Q: The target is an FMN reductase from Hyphomicrobiales, possibly one domain of it.

Target sequence: MKEPRIVGISGNARRPSKTRALVCTVAERIAQRHGFTVDLFDLVDLGPSVETTREEASKETTRVLEAIEGADALIVGTPVYKGAYAGLLKHLFDLIDPLALKDRPVLLTAVGGGQRHSLIIEHHLRPLFGFFEALTIPTGVYASEQDVADGKVSDTAINARIDHAVDQLGVIIRTEAFRAA

Starting minibinder: GDFLRFFRVEVSEEAAKYIEKALKEKNGSLKFFDDDEDDYIEVEDVEKEDGNYYLLIKYQDDDDDDDDDDDDTDEARKVIKEIFDEYEKDRK

The predicted pose of the binder on its target:
Amino acid sequence: MKEPRIVGISGNARRPSKTRALVCTVAERIAQRHGFTVDLFDLVDLGPSVETTREEASKETTRVLEAIEGADALIVGTPVYKGAYAGLLKHLFDLIDPLALKDRPVLLTAVGGGQRHSLIIEHHLRPLFGFFEALTIPTGVYASEQDVADGKVSDTAINARIDHAVDQLGVIIRTEAFRAA
Amino acid sequence: GDFLRFFRVEVSEEAAKYIEKALKEKNGSLKFFDDDEDDYIEVEDVEKEDGNYYLLIKYQDDDDDDDDDDDDTDEARKVIKEIFDEYEKDRK
């Protein structure tokens, strides 16, 4: 049985980033708890240009698009901008083949300025991946900026929620591997 | 640009205990290969599961290579294991 390939994508356009730190923490937890390999990208990895079509995409952008489309599961993280997910993250997914993510497990995360934005996952991210018919993990992980310090997620409740989401992801991936065998 | 890769590597109990002690002394992680931080393998933690011991690895992969990514991960696993297996032979 081939080892699952998991890809994380963080919607930050600059580093350092608390959003990227949260996605890294989830990726580390997946590797630690399930032994899966996780590759992590952010929007800095796309380079400086923003292409309007898949045909115009740079080598850097094409690599990320192919990694997303080829992944057995995704971790997606976004900062909260203007009460929504990052526009450049949406643009990246505008270039994804509309059929590429059907039945794909997706773990959703977000970082925002306060707890009032905690429903961004349910109101913005989950419907986007609903279009793709992805298997979004029921437990989304929202952190406020104060919960992420020095590149680490410090809050005990958020870390417990990460564990729960990662365990749900592991169950789905192992169930798919069992049925394919 | 480069991307990050997270995975784990099975090691012996003796290597795991040595690495746990070293991680505590460094108050963080252990970096191998290059001190300039451009190309490194970083050991972040040690995990025990079902009687087996694992190192949690964070690796920065250079995307200038067009080689198979699976080969790069397997090579990193081999190098880490060889380093710690040799270290065990030299200590009693």
């Amino acid at each position: 049985m081939k080892e699952p390939r998991i890809v994380g994508i963080s919607g930050n356009a600059r580093r350092p980033s608390k959003t990227r730190a949260l996605v890294c923490t989830v990726a580390e937890r997946i590797a630690q708890r399930h032994g899966f390999t996780v590759d992590l990208f952010d929007l800095v990895d796309l380079g400086p240009s923003v292409e309007t079509t898949r045909e115009e995409a740079s080598k850097e952008t094409t690599r990320v698009l192919e990694a997303i489309e080829g992944a057995d599961a995704l971790i997606v993280g976004t900062p909260v901008y203007k009460g929504a997910y990052a526009g450049l993250l949406k643009h990246l997914f505008d270039l994804i083949d509309p059929l590429a993510l059907k039945d794909r497990p997706v773990l959703l995360t977000a970082v925002g300025g306060g707890q009032r934005h905690s429903l961004i996952i349910e109101h913005h991210l989950r419907p986007l991946f609903g279009f793709f018919e992805a298997l979004t993990i029921p437990t989304g992980v929202y952190a406020s900026e104060q919960d992420v310090a020095d590149g680490k997620v410090s809050d005990t409740a958020i870390n417990a929620r990460i564990d729960h989401a990662v365990d749900q992801l592991g169950v789905i991936i192992r169930t798919e591997a069992f049925r394919a065998a | 640009g480069d991307f990050l890769r997270f995975f784990r590597v099975e090691v012996s109990e003796e290597a795991a205990k040595y690495i746990e002690k070293a991680l505590k002394e460094k108050n963080g992680s252990l970096k191998f290969f290059d001190d300039d931080e451009d190309d490194y393998i970083e050991v972040e933690d040690v995990e025990k599961e079902d009687g087996n011991y694992y190192l949690l690895i964070k690796y920065q992969d250079d995307d200038d290579d067009d080689d198979d990514d699976d080969d790069d991960t397997d090579e990193a696993r081999k190098v880490i294991k060889e380093i710690f297996d040799e270290y065990e032979k030299d200590r009693k």

A: Every structure here, and every gain, loss or lack of change in binding, comes from computation rather than measurement.

Q: The binder's Leu56, on its fourth strand, rests against the target's Ala31 and Gln32. What does L56K do?

A: Predicted binding is much weaker, and the mutant has no reliable placement on the target. Burying lysine's charge against this stretch of helix is probably costly.

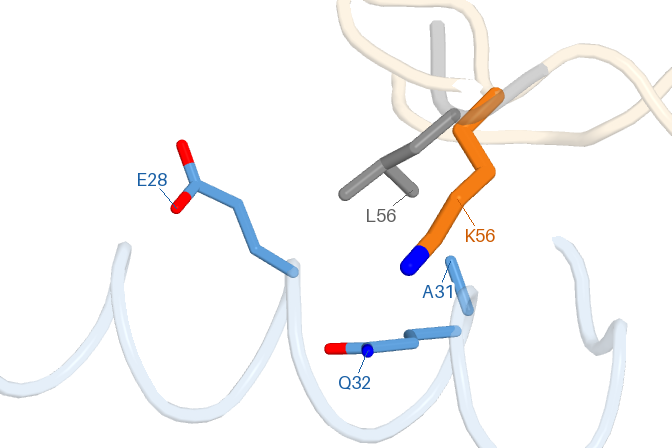
L56K beside target Glu28, Ala31 and Gln32, with the old side chain gray, the new one orange and target residues blue. Dashes in these pictures mark polar contacts in a single prediction; the text follows the consensus of the predictions, so the two can differ.

Q: Phe6, on the binder's first strand, nestles among target Cys24, Ala27, Glu28 and Leu40, and its backbone hydrogen-bonds with that of Val38. What about F6Y?

A: It scores far below the starting design, with no clear binding arrangement. Tyrosine adds only a hydroxyl, which suggests a snug, largely nonpolar pocket with little tolerance for a polar group.

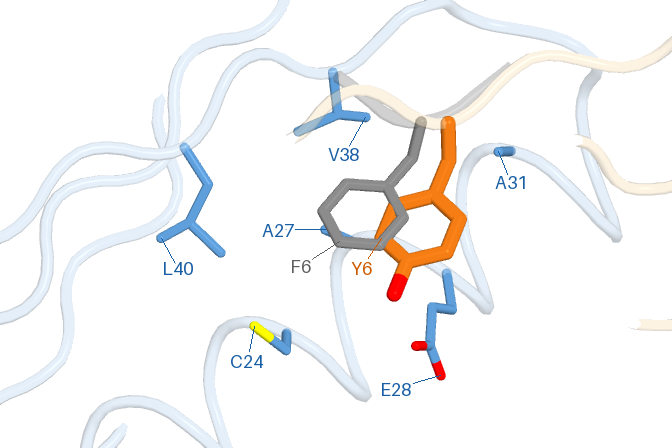
F6Y overlaid on the earlier pose, near target Cys24, Ala27, Glu28 and Leu40.

Q: Next is F7H+D45N+D63N. The binder's Phe7 lies against target Thr37, while its Asp45 and Asp63 make no lasting target contact.

A: Predicted affinity is lower, and the binder's position becomes uncertain. Histidine may cover Thr37 less well, but the other mutations could also contribute.

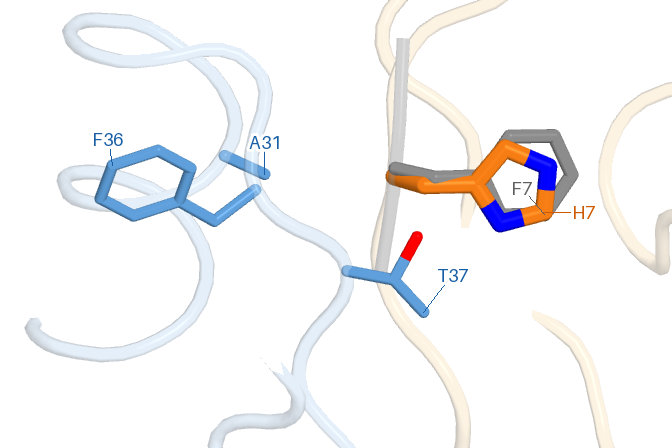
F7H near target Ala31, Phe36 and Thr37.

Q: And R5Q+F7L+E44N? Binder Arg5 forms a salt bridge with target Asp39 and, like Phe7, touches Thr37. Binder Glu44 sits against the similarly charged target Glu28.

A: This is predicted to impair binding severely, leaving no dependable pose. Glutamine cannot keep the salt bridge, which may outweigh any repulsion relieved at position 44, though the effects cannot be separated.

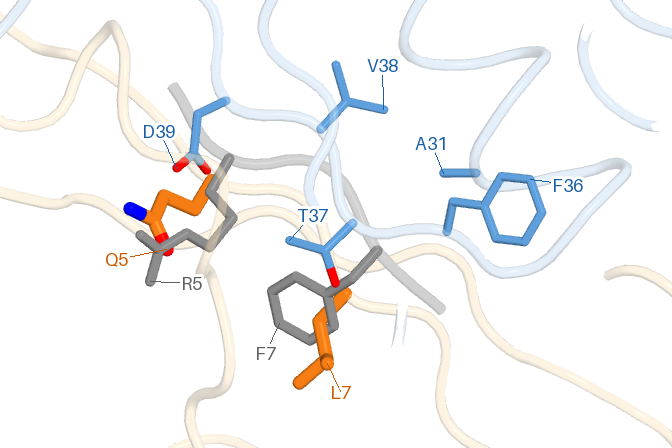
R5Q and F7L overlaid on the earlier pose, near target Thr37, Val38 and Asp39.

Q: Binder Arg8 hydrogen-bonds to the backbone of target Gln32 and touches Gly35. How does R8P fare?

A: It is predicted to destabilize the complex greatly, and no convincing fit emerges. Arginine probably suits the exposed backbone oxygens at the end of this target helix. Proline cannot donate hydrogen bonds to them and may also distort the binder's strand.

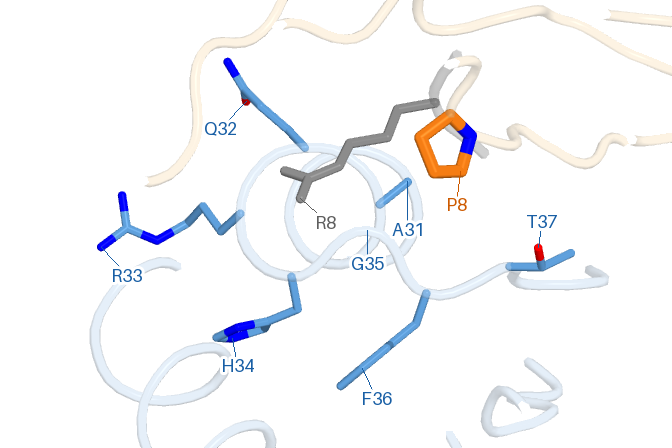
R8P overlaid on the earlier pose, near target Gln32, His34 and Gly35.

Q: L4I+F6Q+R77Y changes binder Leu4, whose backbone pairs with target Leu40, the pocket residue Phe6, and Arg77, on a binder helix with no steady target contact. What happens?

A: Predicted binding is far weaker, with the docking unresolved. A polar glutamine replacing the Phe6 ring is a plausible cause, though it is not tested alone.

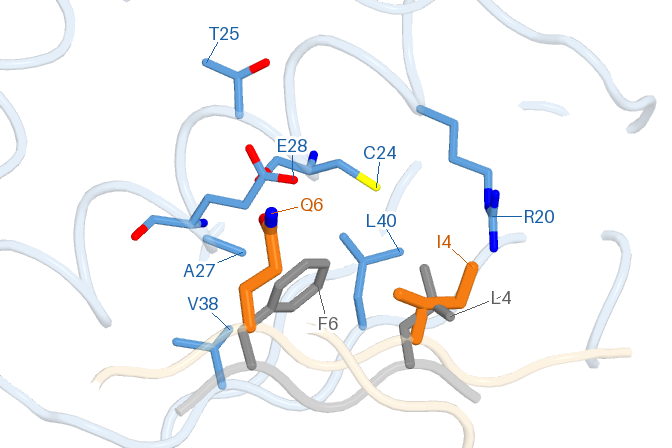
F6Q and L4I overlaid on the earlier pose, near target Cys24, Val38 and Leu40.

Q: What about D2L+L4F+D63T? Binder Asp2 grazes target Asp45, Leu4 pairs with target Leu40, and binder Asp63 holds no contact.

A: The mutant scores below the starting design and lacks a trustworthy pose. Leu4's hydrogen bonding uses its backbone, which phenylalanine also has, so the contacts do not explain the loss.

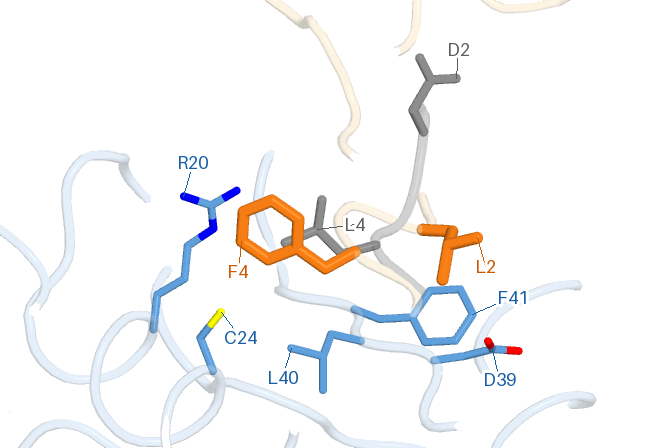
L4F and D2L near target Arg20, Cys24, Leu40 and Phe41.

Q: R8W+E44R+L56K alters the binder residues facing the target helix: Arg8 at Gln32 and Gly35, Glu44 at Glu28, and Leu56 at Ala31 and Gln32. What is the result?

A: Predicted affinity is much lower, and the binder finds no definite seat. L56K is damaging by itself, so this says little about whether arginine at position 44 could pair with target Glu28.

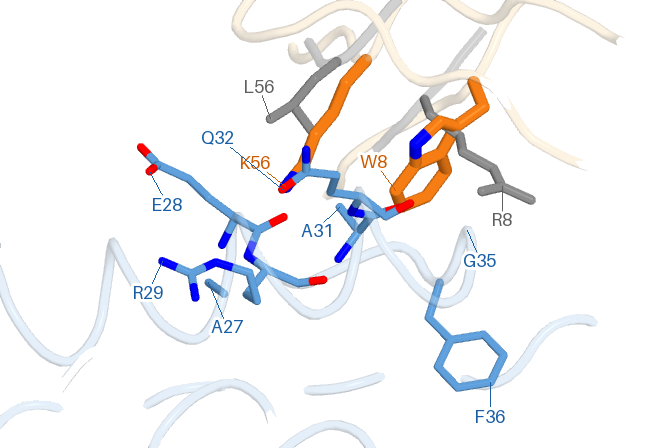
R8W and L56K overlaid on the earlier pose, near target Glu28, Ala31, Gln32 and Gly35.

Q: What if Arg8, with its bond to the target's Gln32 backbone, undergoes R8Y alone?

A: That is predicted to impair binding sharply, again without a credible pose. Tyrosine suits a strand, so the trouble with proline probably goes beyond backbone shape. Arginine's reach, charge and hydrogen bonding seem to matter.

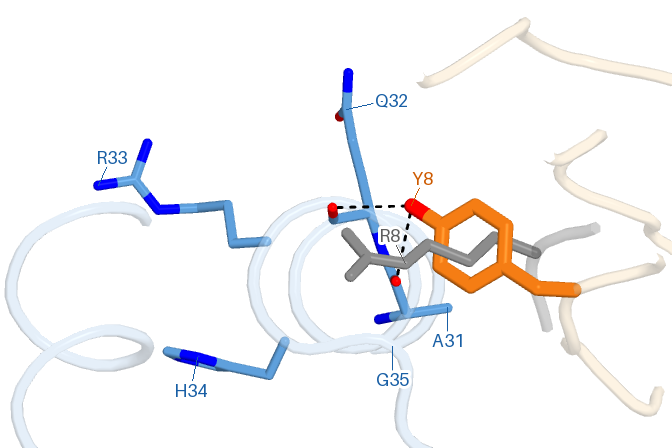
R8Y near target Ala31, Gln32 and Gly35.

Q: Phe3, on the binder's first strand, leans on target Asp39, Phe41 and Arg63. What does F3M do?

A: Predicted binding is stronger, and this mutant becomes the working design. Met3 keeps Asp39 and Phe41 but leaves target Arg63, which now forms a salt bridge with binder Asp61. Binder Leu56 also gains contact with target Glu28. The slimmer, flexible methionine may let the surfaces settle together more closely.

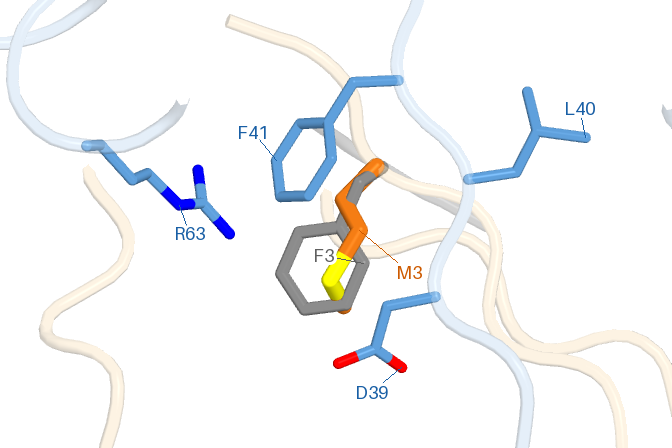
F3M near target Asp39, Phe41 and Arg63.

Q: Next comes L4I+F6D+L56A. Binder Leu4 pairs with target Leu40, Phe6 fills the pocket beside it, and Leu56 touches target Glu28 and Gln32.

A: It scores far below the working design, with no well-defined complex. Aspartate would bring a negative charge into a largely nonpolar pocket beside target Glu28, and alanine offers less packing than leucine. Either could contribute.

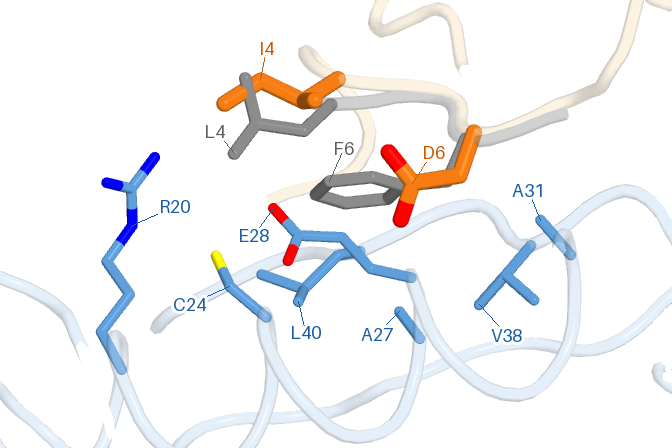
F6D and L4I overlaid on the earlier pose, near target Cys24, Glu28 and Leu40.

Q: And E47Y+E49M+D61I? On the binder's third strand, Glu47 hydrogen-bonds to target Gln32, and Glu49 brushes Gln32 and Arg33. Binder Asp61 has the salt bridge to target Arg63.

A: Together they are predicted to stabilize the complex, and all three join the working design. Tyr47 lies against Gln32 and hydrogen-bonds to its backbone, Met49 rests on Arg33, and binder Asp45 gains a hydrogen bond to Gln32. Ile61 loses the salt bridge and makes no steady contact. Better coverage of the helix end may compensate, but no single mutation can be credited.

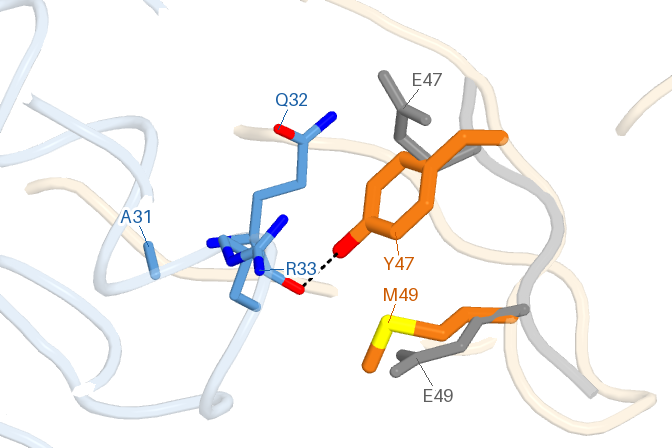
E47Y and E49M near target Ala31, Gln32 and Arg33.

Q: L4Q+R8E+D66F changes Leu4, paired with target Leu40, Arg8, bonded to target Gln32, and the binder's loop residue Asp66, salt-bridged to target Lys59. How does it do?

A: Predicted affinity is far lower, and the binding mode is unclear. Glutamate cannot replace Arg8 as a hydrogen-bond donor, which fits the earlier losses there, although the other mutations may add to the damage.

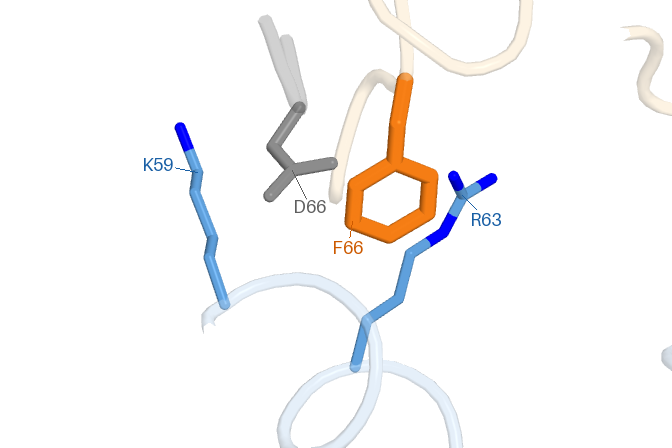
D66F overlaid on the earlier pose, near target Lys59 and Arg63.

Q: Binder Glu44 still lies near the negative charge of target Glu28. What about E44D?

A: Predicted binding is essentially unchanged, so the working design keeps Glu44. Aspartate is shorter but remains close to Glu28, presumably preserving any repulsion.

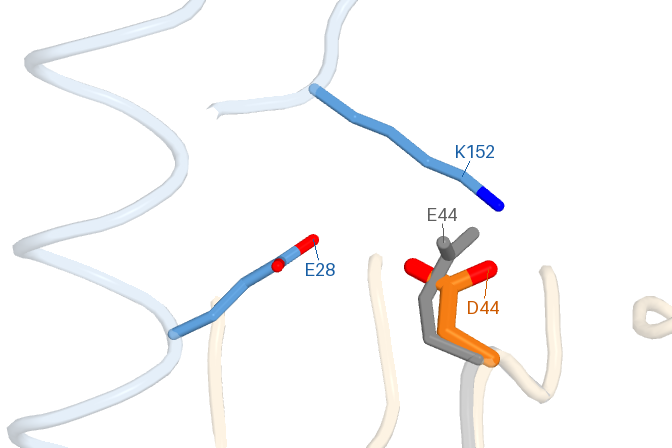
E44D near target Glu28 and Lys152.

Q: In R5I+Y47R+R77H, binder Arg5 starts out touching target Thr37 and Asp39, Tyr47 is bonded to target Gln32, and binder Arg77 just reaches Thr37. What follows?

A: The set is predicted to destabilize the complex badly, leaving its geometry in doubt. Isoleucine cannot form a salt bridge with Asp39, echoing the mutant with R5Q, but losing Tyr47's ring could matter too.

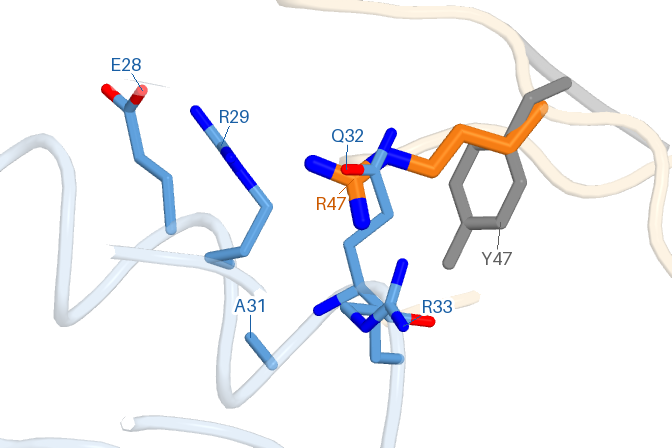
Y47R overlaid on the earlier pose, near target Glu28, Gln32 and Arg33.

Q: What about G1S+D63L+D66Y? The binder's Gly1 has only slight contact with target Glu60, as does its loop residue Asp63 with target Arg63. Binder Asp66 pairs with target Lys59.

A: This is predicted to improve binding and becomes the working design. Ser1 hydrogen-bonds to target Glu60. Leu63 lies on target Phe41 and Glu60, with its backbone bonded to target Arg63. Tyr66 trades the Lys59 salt bridge for a hydrogen bond to Asp39 and packing against Asp39, Phe41 and Ala67.

Binder Asp64 also gains a salt bridge and a backbone hydrogen bond to target Arg63, while the backbone of binder Asp68 bonds to the target's Arg5. The acidic loop probably benefits from nonpolar side chains that cover Phe41, though the mutations are only assessed together.

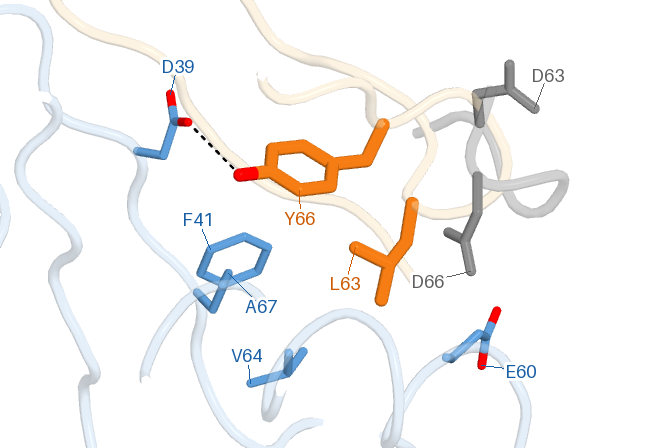
D66Y and D63L near target Asp39, Phe41, Glu60 and Ala67, with the old binder overlaid on the new pose.

Q: And F6H+R8Y+M49Q? Binder Phe6 occupies the pocket by target Cys24 and Leu40, Arg8 bonds to target Gln32, and Met49 rests on target Arg33.

A: Predicted binding is much weaker, and the binder cannot be placed with confidence. R8Y alone causes a large loss in the starting design, and a polar histidine probably suits the Phe6 pocket poorly.

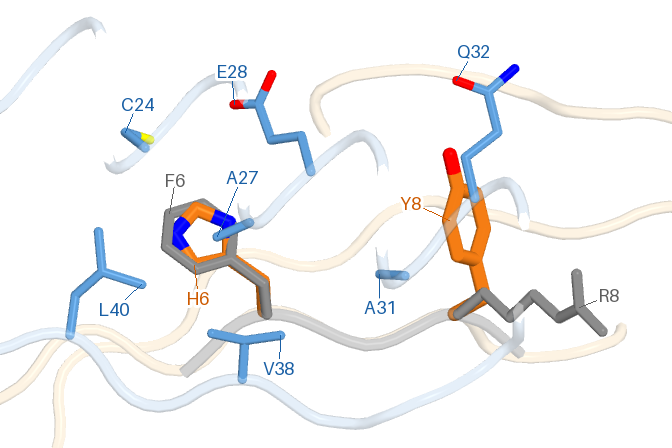
F6H and R8Y near target Cys24, Glu28, Gln32 and Leu40.

Q: Which design comes out best overall?

A: The one carrying G1S+F3M+E47Y+E49M+D61I+D63L+D66Y. It scores far above the starting design, and its interface is predicted with confidence.

Final sequence: SDMLRFFRVEVSEEAAKYIEKALKEKNGSLKFFDDDEDDYIEVEDVYKMDGNYYLLIKYQIDLDDYDDDDDDTDEARKVIKEIFDEYEKDRK

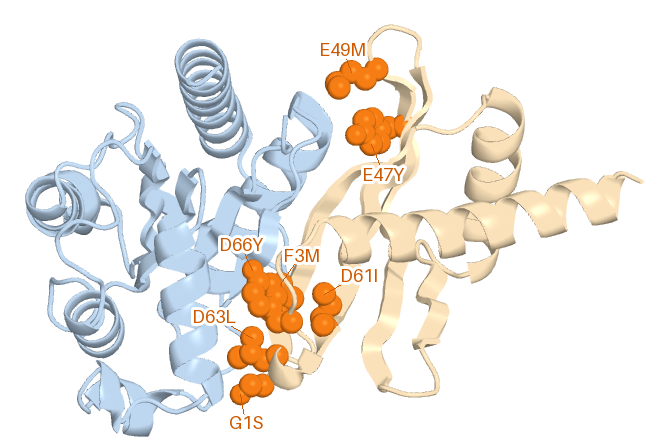
The final complex, with the target pale blue, the binder pale orange and side chains that differ from the start as orange spheres.

Q: What does this target want from a binder?

A: The predictions favor a binder strand that pairs through positions 4 and 6 with the backbone of target Leu40 and Val38. They favor phenylalanine at 6 for the pocket, arginine at 8 for the helix end at target Gln32, and leucine at 56 against that helix. Arginine at 5, facing target Asp39, also looks worth keeping, though it is only changed alongside other residues.

Around this core, they favor methionine over phenylalanine at 3. With support only from combined mutations, they also favor Tyr47 and Met49 over target Gln32 and Arg33, Leu63 and Tyr66 over target Phe41, and Ser1 beside target Glu60. The binder's remaining loop aspartates can engage target Arg63 and Arg5.

The changes to avoid are polar or charged groups at 6, lysine at 56, and replacements for Arg8, even a tyrosine that can still donate a hydrogen bond.